# Nanobody design against a Flammeovirga RNA polymerase alpha domain

The target is an RNA polymerase alpha subunit C-terminal domain-containing protein from Flammeovirga.

Target sequence: MLEYSKIILKKVSFDRHLFLKELRKSLGILSINEVLSLRSWGKITFPKFAFMIQNECNKQISTYALVG

Starting nanobody, numbered sequentially along the chain: QVQLQESGGGLVQAGGSLRLSCAASGSTDGIILTGWYRQAPGKEREFVATIFDGGDTGYADSVKGRFTISRDNAKNTVYLQMNSLKPEDTAVYYCAVLTLGRSGSSGLTTYWGQGTQVTVSS

Predicted complex (target, then binder):
């Protein structure tokens, strides 16, 4: 799941709106450890989207407190 | 193990402001985030705002632009500044800390405070 998400995000990184769409899809299916990894990897790999990646990942991670 | 003590709740008119405080004590190892969650009568507890160990923040869409989370590391205290309050913000507000196990376990543990009531009158 995580590695597939990385491949997709690389392929759509040319377009901010498509990137955000695919990022949100990935966050809906990834585990917390995968989201933590995606946040770190994504901020390094896509510096121009770092704020977007941080915001979307952090929102998803915050919901895990409710289930943990 | 973490203990959390909330304060700052109360009754306020719509459009008003409140500042909630969450003082933490105990072990801080493995903390991913500290934050605020709320539960209105008859509803499930929901995410409001969080601050991560590195300082990044996250907000629910319903509170963006109105609420601000911050941290005072010297006091081990996290604050929620709530502005432009609405009757729909009425809830018990809980402070929470999310931790991940030290041994590399995938076990998540959430420590909760006892909650503080916020009531916003119209």
């Amino acid at each position: 799941m995580l590695e597939y998400s990385k491949i997709i995000l690389k392929k759509v990184s040319f377009d901010r709106h498509l990137f955000l769409k695919e990022l949100r899809k990935s966050l809906g299916i990834l585990s917390i450890n995968e989201v933590l990894s995606l946040r770190s990897w994504g901020k390094i790999t896509f510096p121009k989207f770092a704020f977007m990646i941080q915001n979307e990942c952090n929102k998803q991670i915050s919901t895990y407190a409710l289930v943990g | 193990q973490v203990q959390l003590q909330e304060s700052g709740g109360g009754l306020v008119q719509a459009g008003g402001s409140l500042r909630l405080s969450c003082a933490a004590s105990g072990s801080t190892d493995g903390i991913i985030l500290t934050g605020w969650y709320r539960q209105a009568p008859g509803k499930e507890r929901e995410f409001v705002a969080t601050i991560f160990d590195g300082g990044d923040t996250g907000y629910a869409d319903s509170v963006k632009g109105r609420f601000t989370i911050s941290r005072d590391n010297a006091k081990n205290t996290v604050y929620l500044q709530m502005n432009s309050l609405k009757p729909e913000d009425t809830a018990v507000y809980y402070c929470a800390v999310l931790t991940l196990g030290r041994s590399g376990s995938s076990g998540l543990t959430t420590y909760w405070g006892q909650g503080t009531q916020v009531t916003v009158s119209s």

All structures and effects on binding described here are computed predictions, not laboratory measurements.

## The CDR3 loop and the CDR2 contacts

The binder is changed by S103L in CDR3, with no net effect predicted on binding. Neither serine nor leucine makes steady contact with the target, so the added hydrophobic surface apparently finds no partner. The starting design remains the baseline.

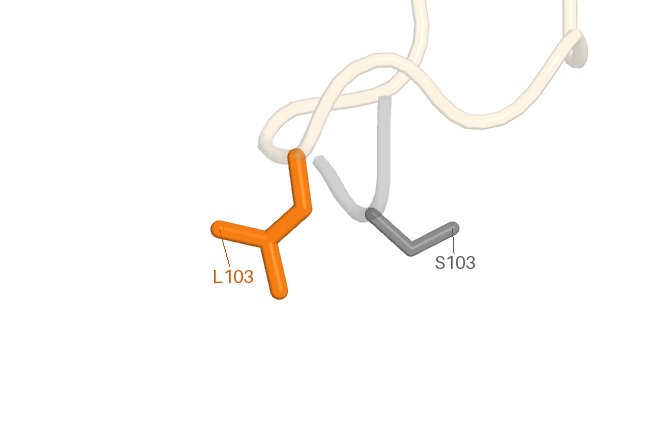
S103L in close-up, with no target residue near enough to draw; throughout the close-ups, old side chains are gray, new ones orange and target residues blue. Each close-up shows one of several predicted models, with close polar atoms joined by dashes; the text counts only contacts that most of the models share.

In the F52K variant, predicted recognition of the target is far poorer than in the baseline. F52 in CDR2 rests against the target's N58 and I61, whereas the lysine design has no reliable pose. A flexible, charged chain is probably a poor substitute for a flat ring beside an isoleucine. F52 stays.

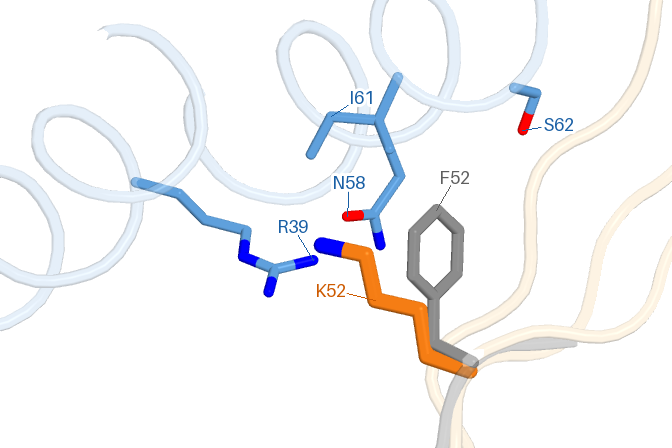
F52K, laid onto the baseline's pose, with the target's R39, N58, I61 and S62.

The modeled complex suggests that F52W greatly loosens binding relative to the baseline. Tryptophan is still aromatic, yet the model can no longer place the binder with confidence. The site by the target's N58 and I61 seems to need the particular size and shape of phenylalanine, and the mutation is dropped.

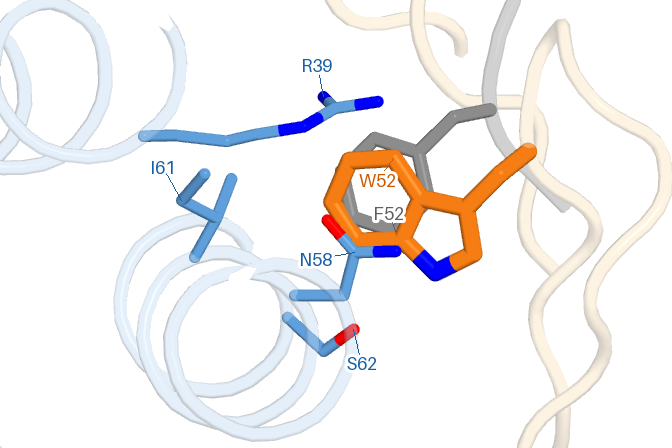
F52W beside the target's R39, N58, I61 and S62.

The L100V variant is predicted to bind more weakly than the baseline. L100 in CDR3 only grazes the target's N33, and with valine the pose becomes uncertain. So light a contact does not explain the loss, though a shorter, beta-branched residue might alter the loop's shape. Leucine is retained.

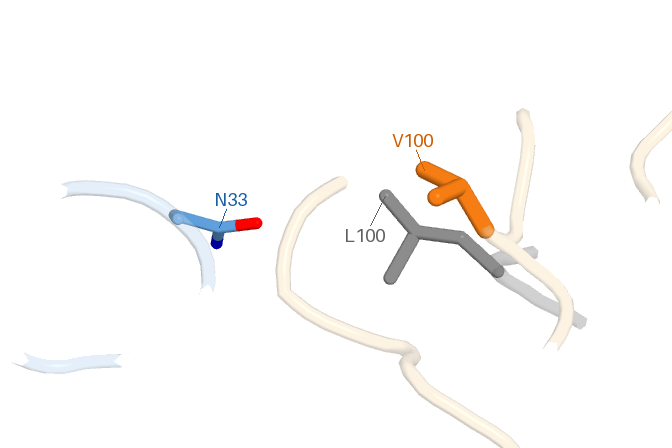
L100V with the target's N33.

With D56H in CDR2, the predicted result is essentially unchanged binding. Histidine, like aspartate, lies against the target's Q54 and hydrogen bonds to it. A polar group at the right distance appears sufficient here, even without a negative charge. The baseline keeps D56.

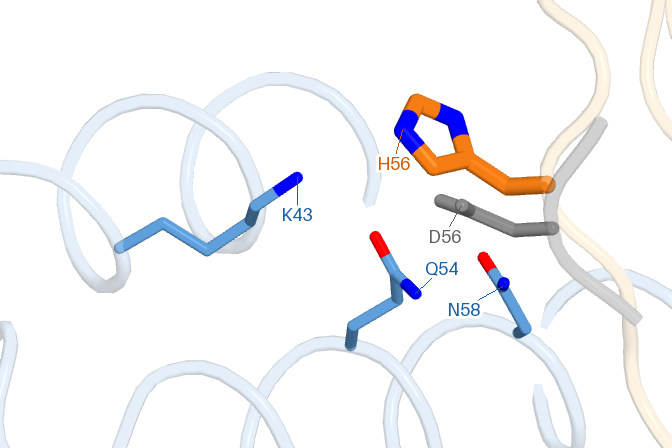
D56H among the target's K43, Q54 and N58.

For D56K, modeled recognition falls below that of the baseline. Where aspartate and histidine both engage the target's Q54, lysine leaves no dependable pose. Its longer chain may overshoot that partner, and it brings a full positive charge near the target's K43. It is not carried forward.

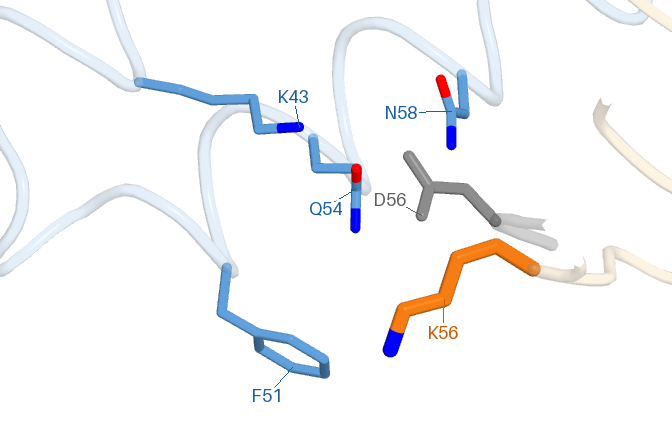
D56K among the target's K43, F51, Q54 and N58.

## The middle of CDR3 and the CDR1 contact

The model suggests that G101L tightens binding relative to the baseline. This CDR3 position has no lasting contact with the target as either glycine or leucine, so the contacts do not account for the gain. Replacing glycine may narrow the range of shapes the loop can adopt. The G101L design becomes the baseline.

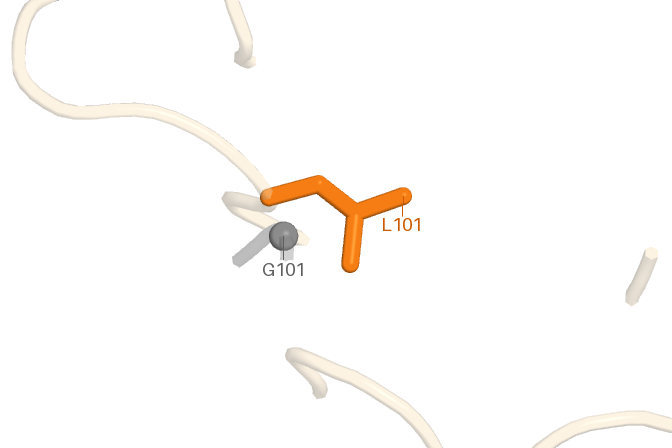
G101L, with no target residue close enough to be drawn.

The S106G variant is expected to bind on par with the new baseline. Neither residue at this CDR3 position touches the target consistently. Elsewhere, a salt bridge that the baseline forms between binder D56 and target K43 disappears, which suggests that this pairing is dispensable. S106 stays.

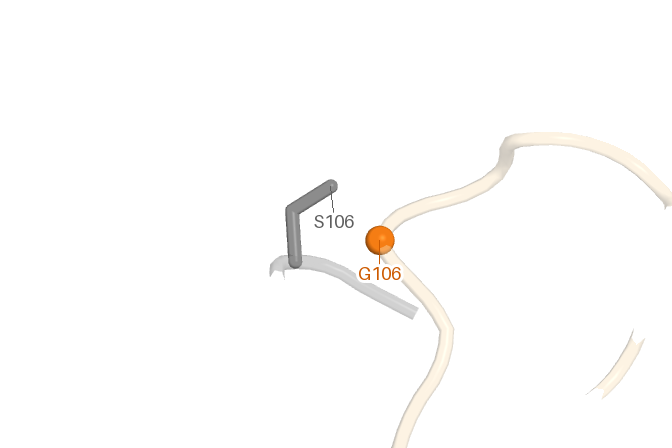
S106G, with no target residue in drawing range.

Changing the binder by L33F in CDR1 brings a predicted impairment of binding. Phenylalanine keeps leucine's contacts with the target's I61 and S62 and adds A65, which binder W112 now also reaches. However, binder L98 loses the target's Y64 and A65, and binder T110 loses its hydrogen bond to the A65 backbone. The larger ring seems to gain surface at the expense of CDR3, and the baseline keeps leucine.

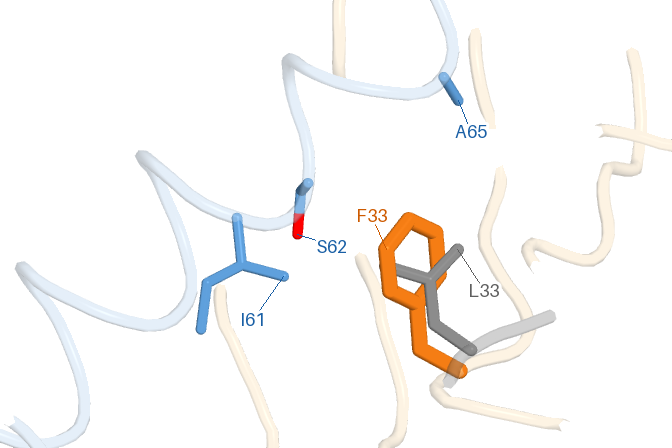
Binder mutation L33F against the target's I61, S62 and A65.

In the S103P variant, recognition is predicted to be poorer than in the baseline. Serine brushes the target's N33 in the current baseline, while proline makes no steady contact. Binder D56 trades its salt bridge to target K43 for a hydrogen bond to Q54, binder D61 loses a salt bridge to target K59, and binder L98 leaves target Y64. Since leucine was tolerated here, proline's backbone constraint is the likelier cause. The mutation is set aside.

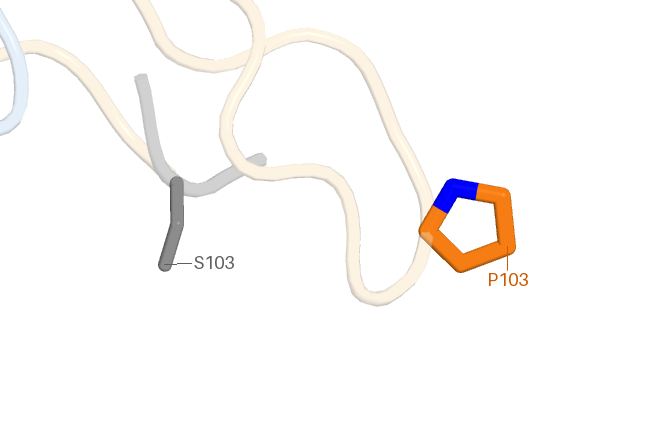
S103P, with the old binder laid onto the new pose and no target residue near enough to draw.

## CDR2 and CDR3 along the target's N58 to A65 stretch

Modeling suggests that T50M loosens binding sharply compared with the baseline. T50 in CDR2 sits against the target's S62 and hydrogen bonds to it, and the methionine design yields no trustworthy pose. Methionine lacks the hydroxyl and needs more room, either of which could spoil a close fit. T50 is kept.

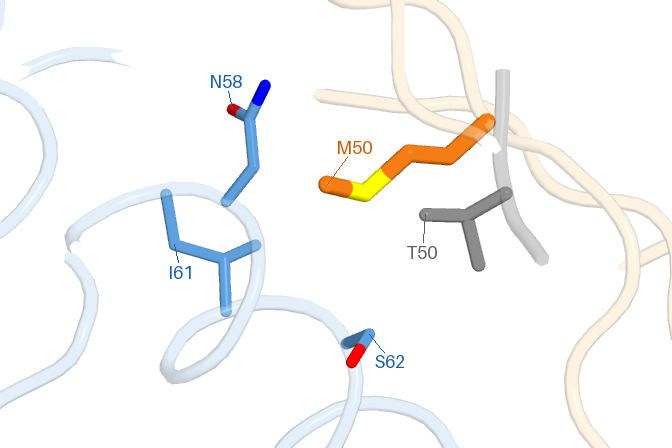
T50M with the target's N58, I61 and S62.

The F52H variant is expected to bind far more weakly than the baseline. Histidine offers the target's N58 and I61 a smaller, more polar ring, and no convincing pose emerges. Together with lysine and tryptophan, it points to a site that selects for both nonpolar character and size. F52 again stays.

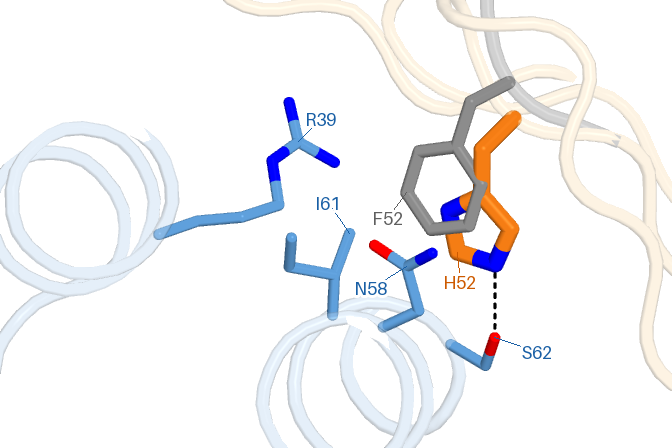
F52H beside the target's R39, N58, I61 and S62.

The binder is changed by S103P and G104P together, and the predicted consequence is impaired binding. Both original CDR3 residues skim the target's N33, and neither proline holds a contact. Binder L33 also loses target S62, and the salt bridge from binder D61 to target K59 is absent again. S103P is unfavorable alone, so the share due to G104P is unknown. Neither is adopted.

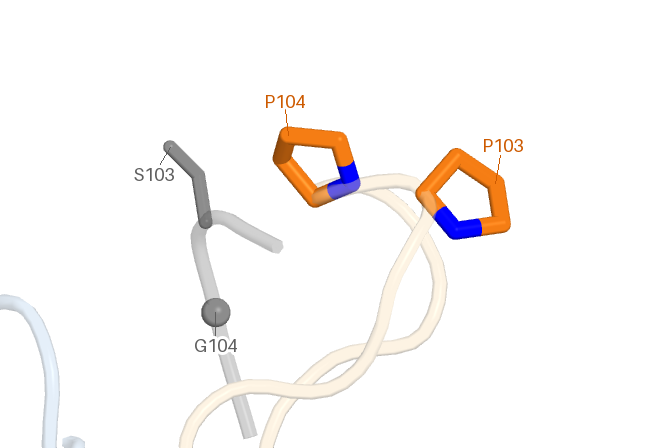
S103P and G104P, with the old binder laid onto the new pose and no target residue in drawing range.

In the D53S variant, predicted recognition improves over the baseline. This CDR2 position has no stable target contact before or after, so the interface offers no direct explanation. Removing a charge next to F52 might help the loop settle, but that is conjecture. D53S joins G101L in the baseline.

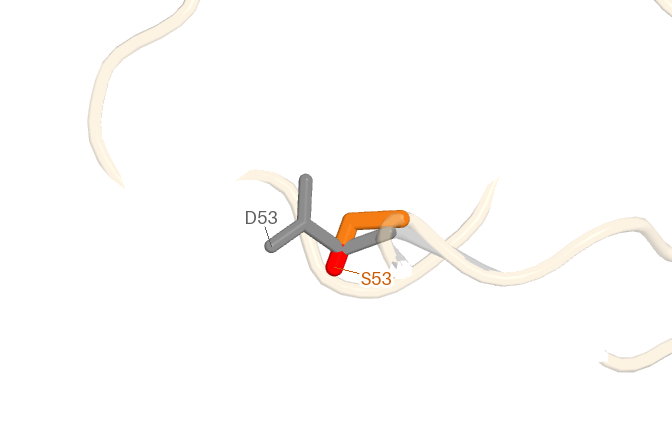
D53S, with no target residue close enough to be drawn.

The model indicates that L98Y weakens binding severely relative to the baseline. L98 in CDR3 nestles against the target's Y64 and A65, whereas the tyrosine design cannot be placed reliably. A long, rigid ring ending in a hydroxyl probably does not fit the space that leucine fills. L98 is retained.

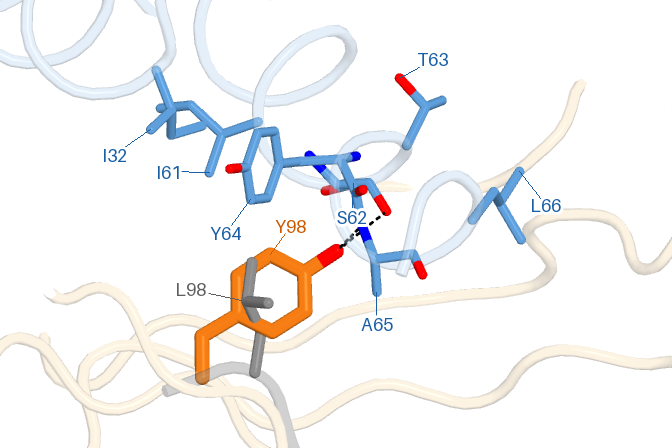
L98Y with the target's I32 and its stretch from I61 to L66.

The G58A variant is predicted to bind more strongly than the baseline. Glycine at this CDR2 position hardly reaches the target's N58, while alanine packs against both N58 and K59 of the target. A backbone hydrogen bond from binder T57 to target N58 is lost, but filling a small gap with a methyl group apparently outweighs it. G58A enters the baseline.

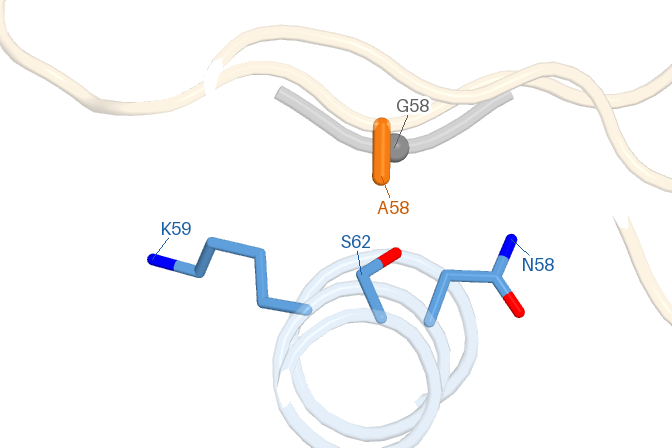
Binder mutation G58A against the target's N58, K59 and S62.

## The CDRs around the target's I32, L36 and S62

The binder receives I32L in CDR1 and L108Y in CDR3, and the prediction is enhanced binding. Binder I32 only grazes the target's L36 and I61, whereas leucine settles onto L36. Binder L108 makes glancing contact with the target's I32 and Y64, whereas tyrosine packs against both and hydrogen bonds to the Y64 backbone.

Other binder residues gain contacts too: L98 with target I32, L100 with target L36 and W112 with target A65. Binder L33 loses target S62, and binder T110 loses its hydrogen bond to the A65 backbone. Broader coverage of this hydrophobic patch plausibly outweighs those losses, although neither mutation can be credited separately. Both are carried into the baseline.

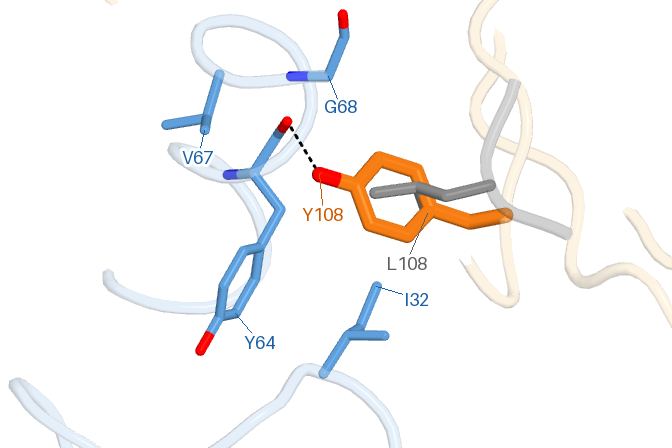
L108Y with the target's I32, Y64, V67 and G68.

In the variant combining S103L and S106G, modeled recognition is about equal to that of the baseline. CDR3 position 103 stays clear of the target, and G106 comes just within reach of the target's I32 and N33, where serine had no steady contact. Binder L100 meanwhile loses target L36. The pair appears as neutral as each mutation was alone, and the baseline stands.

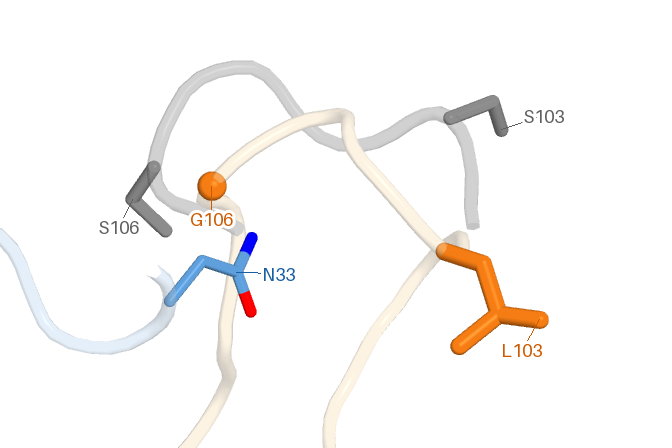
S103L and S106G near the target's N33, with the old binder laid onto the new pose.

The modeled complex suggests that T50L with F52Q greatly loosens binding relative to the baseline. These CDR2 mutations remove both the hydroxyl that bonds to the target's S62 and the ring that covers its N58 and I61, and no credible pose remains. Their effects cannot be separated, but the result agrees with the earlier sensitivity of both positions. Neither is kept.

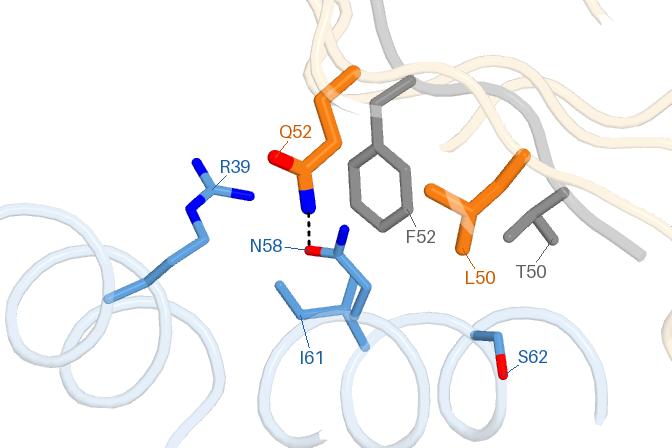
T50L and F52Q with the target's R39, N58, I61 and S62.

## The resulting complex

The best design carries I32L, D53S, G58A, G101L and L108Y. It is predicted to bind far better than the starting nanobody, and its interface is modeled with confidence.

Final sequence: QVQLQESGGGLVQAGGSLRLSCAASGSTDGILLTGWYRQAPGKEREFVATIFSGGDTAYADSVKGRFTISRDNAKNTVYLQMNSLKPEDTAVYYCAVLTLLRSGSSGYTTYWGQGTQVTVSS

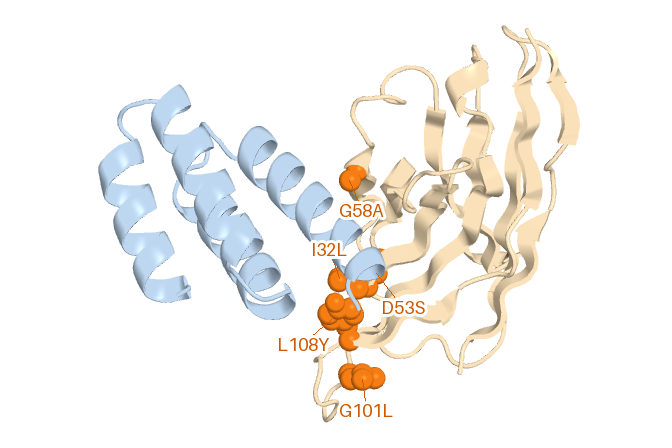
The whole final complex, with the target pale blue, the binder pale orange and the side chains that differ from the start shown as orange spheres.

## What this target wants from a binder

The predictions favor a close fit along the target's helical stretch from N58 to L66. Binder T50 supplies a small hydroxyl side chain for target S62, F52 a phenyl ring for target N58 and I61, and L98 a medium aliphatic chain for target I32, Y64 and A65. Every replacement tried at these positions carries a large predicted cost. Leucine also suits binder position 33, against target I61. The framework contributes as well, with Y37 bonding to the target's S62 backbone, F47 covering S62, R45 meeting L66 and W112 meeting A65, though none of these was varied.

Around that core, the models favor alanine at binder position 58, facing target N58 and K59, and the pairing of binder L32 with Y108 over target L36, I32 and Y64. Binder position 56 accepts aspartate or histidine. In the final model, D56 forms a salt bridge with target R39 and a hydrogen bond with target N58, while binder D61 pairs with target K59. Binder L101 and S53 are favored despite having no steady contact, and positions 103 and 106 tolerate leucine and glycine, respectively.

The predictions argue against larger side chains at binder positions 33, 50, 52 and 98, polar or charged residues at 52, lysine at 56, valine at 100 and proline at 103.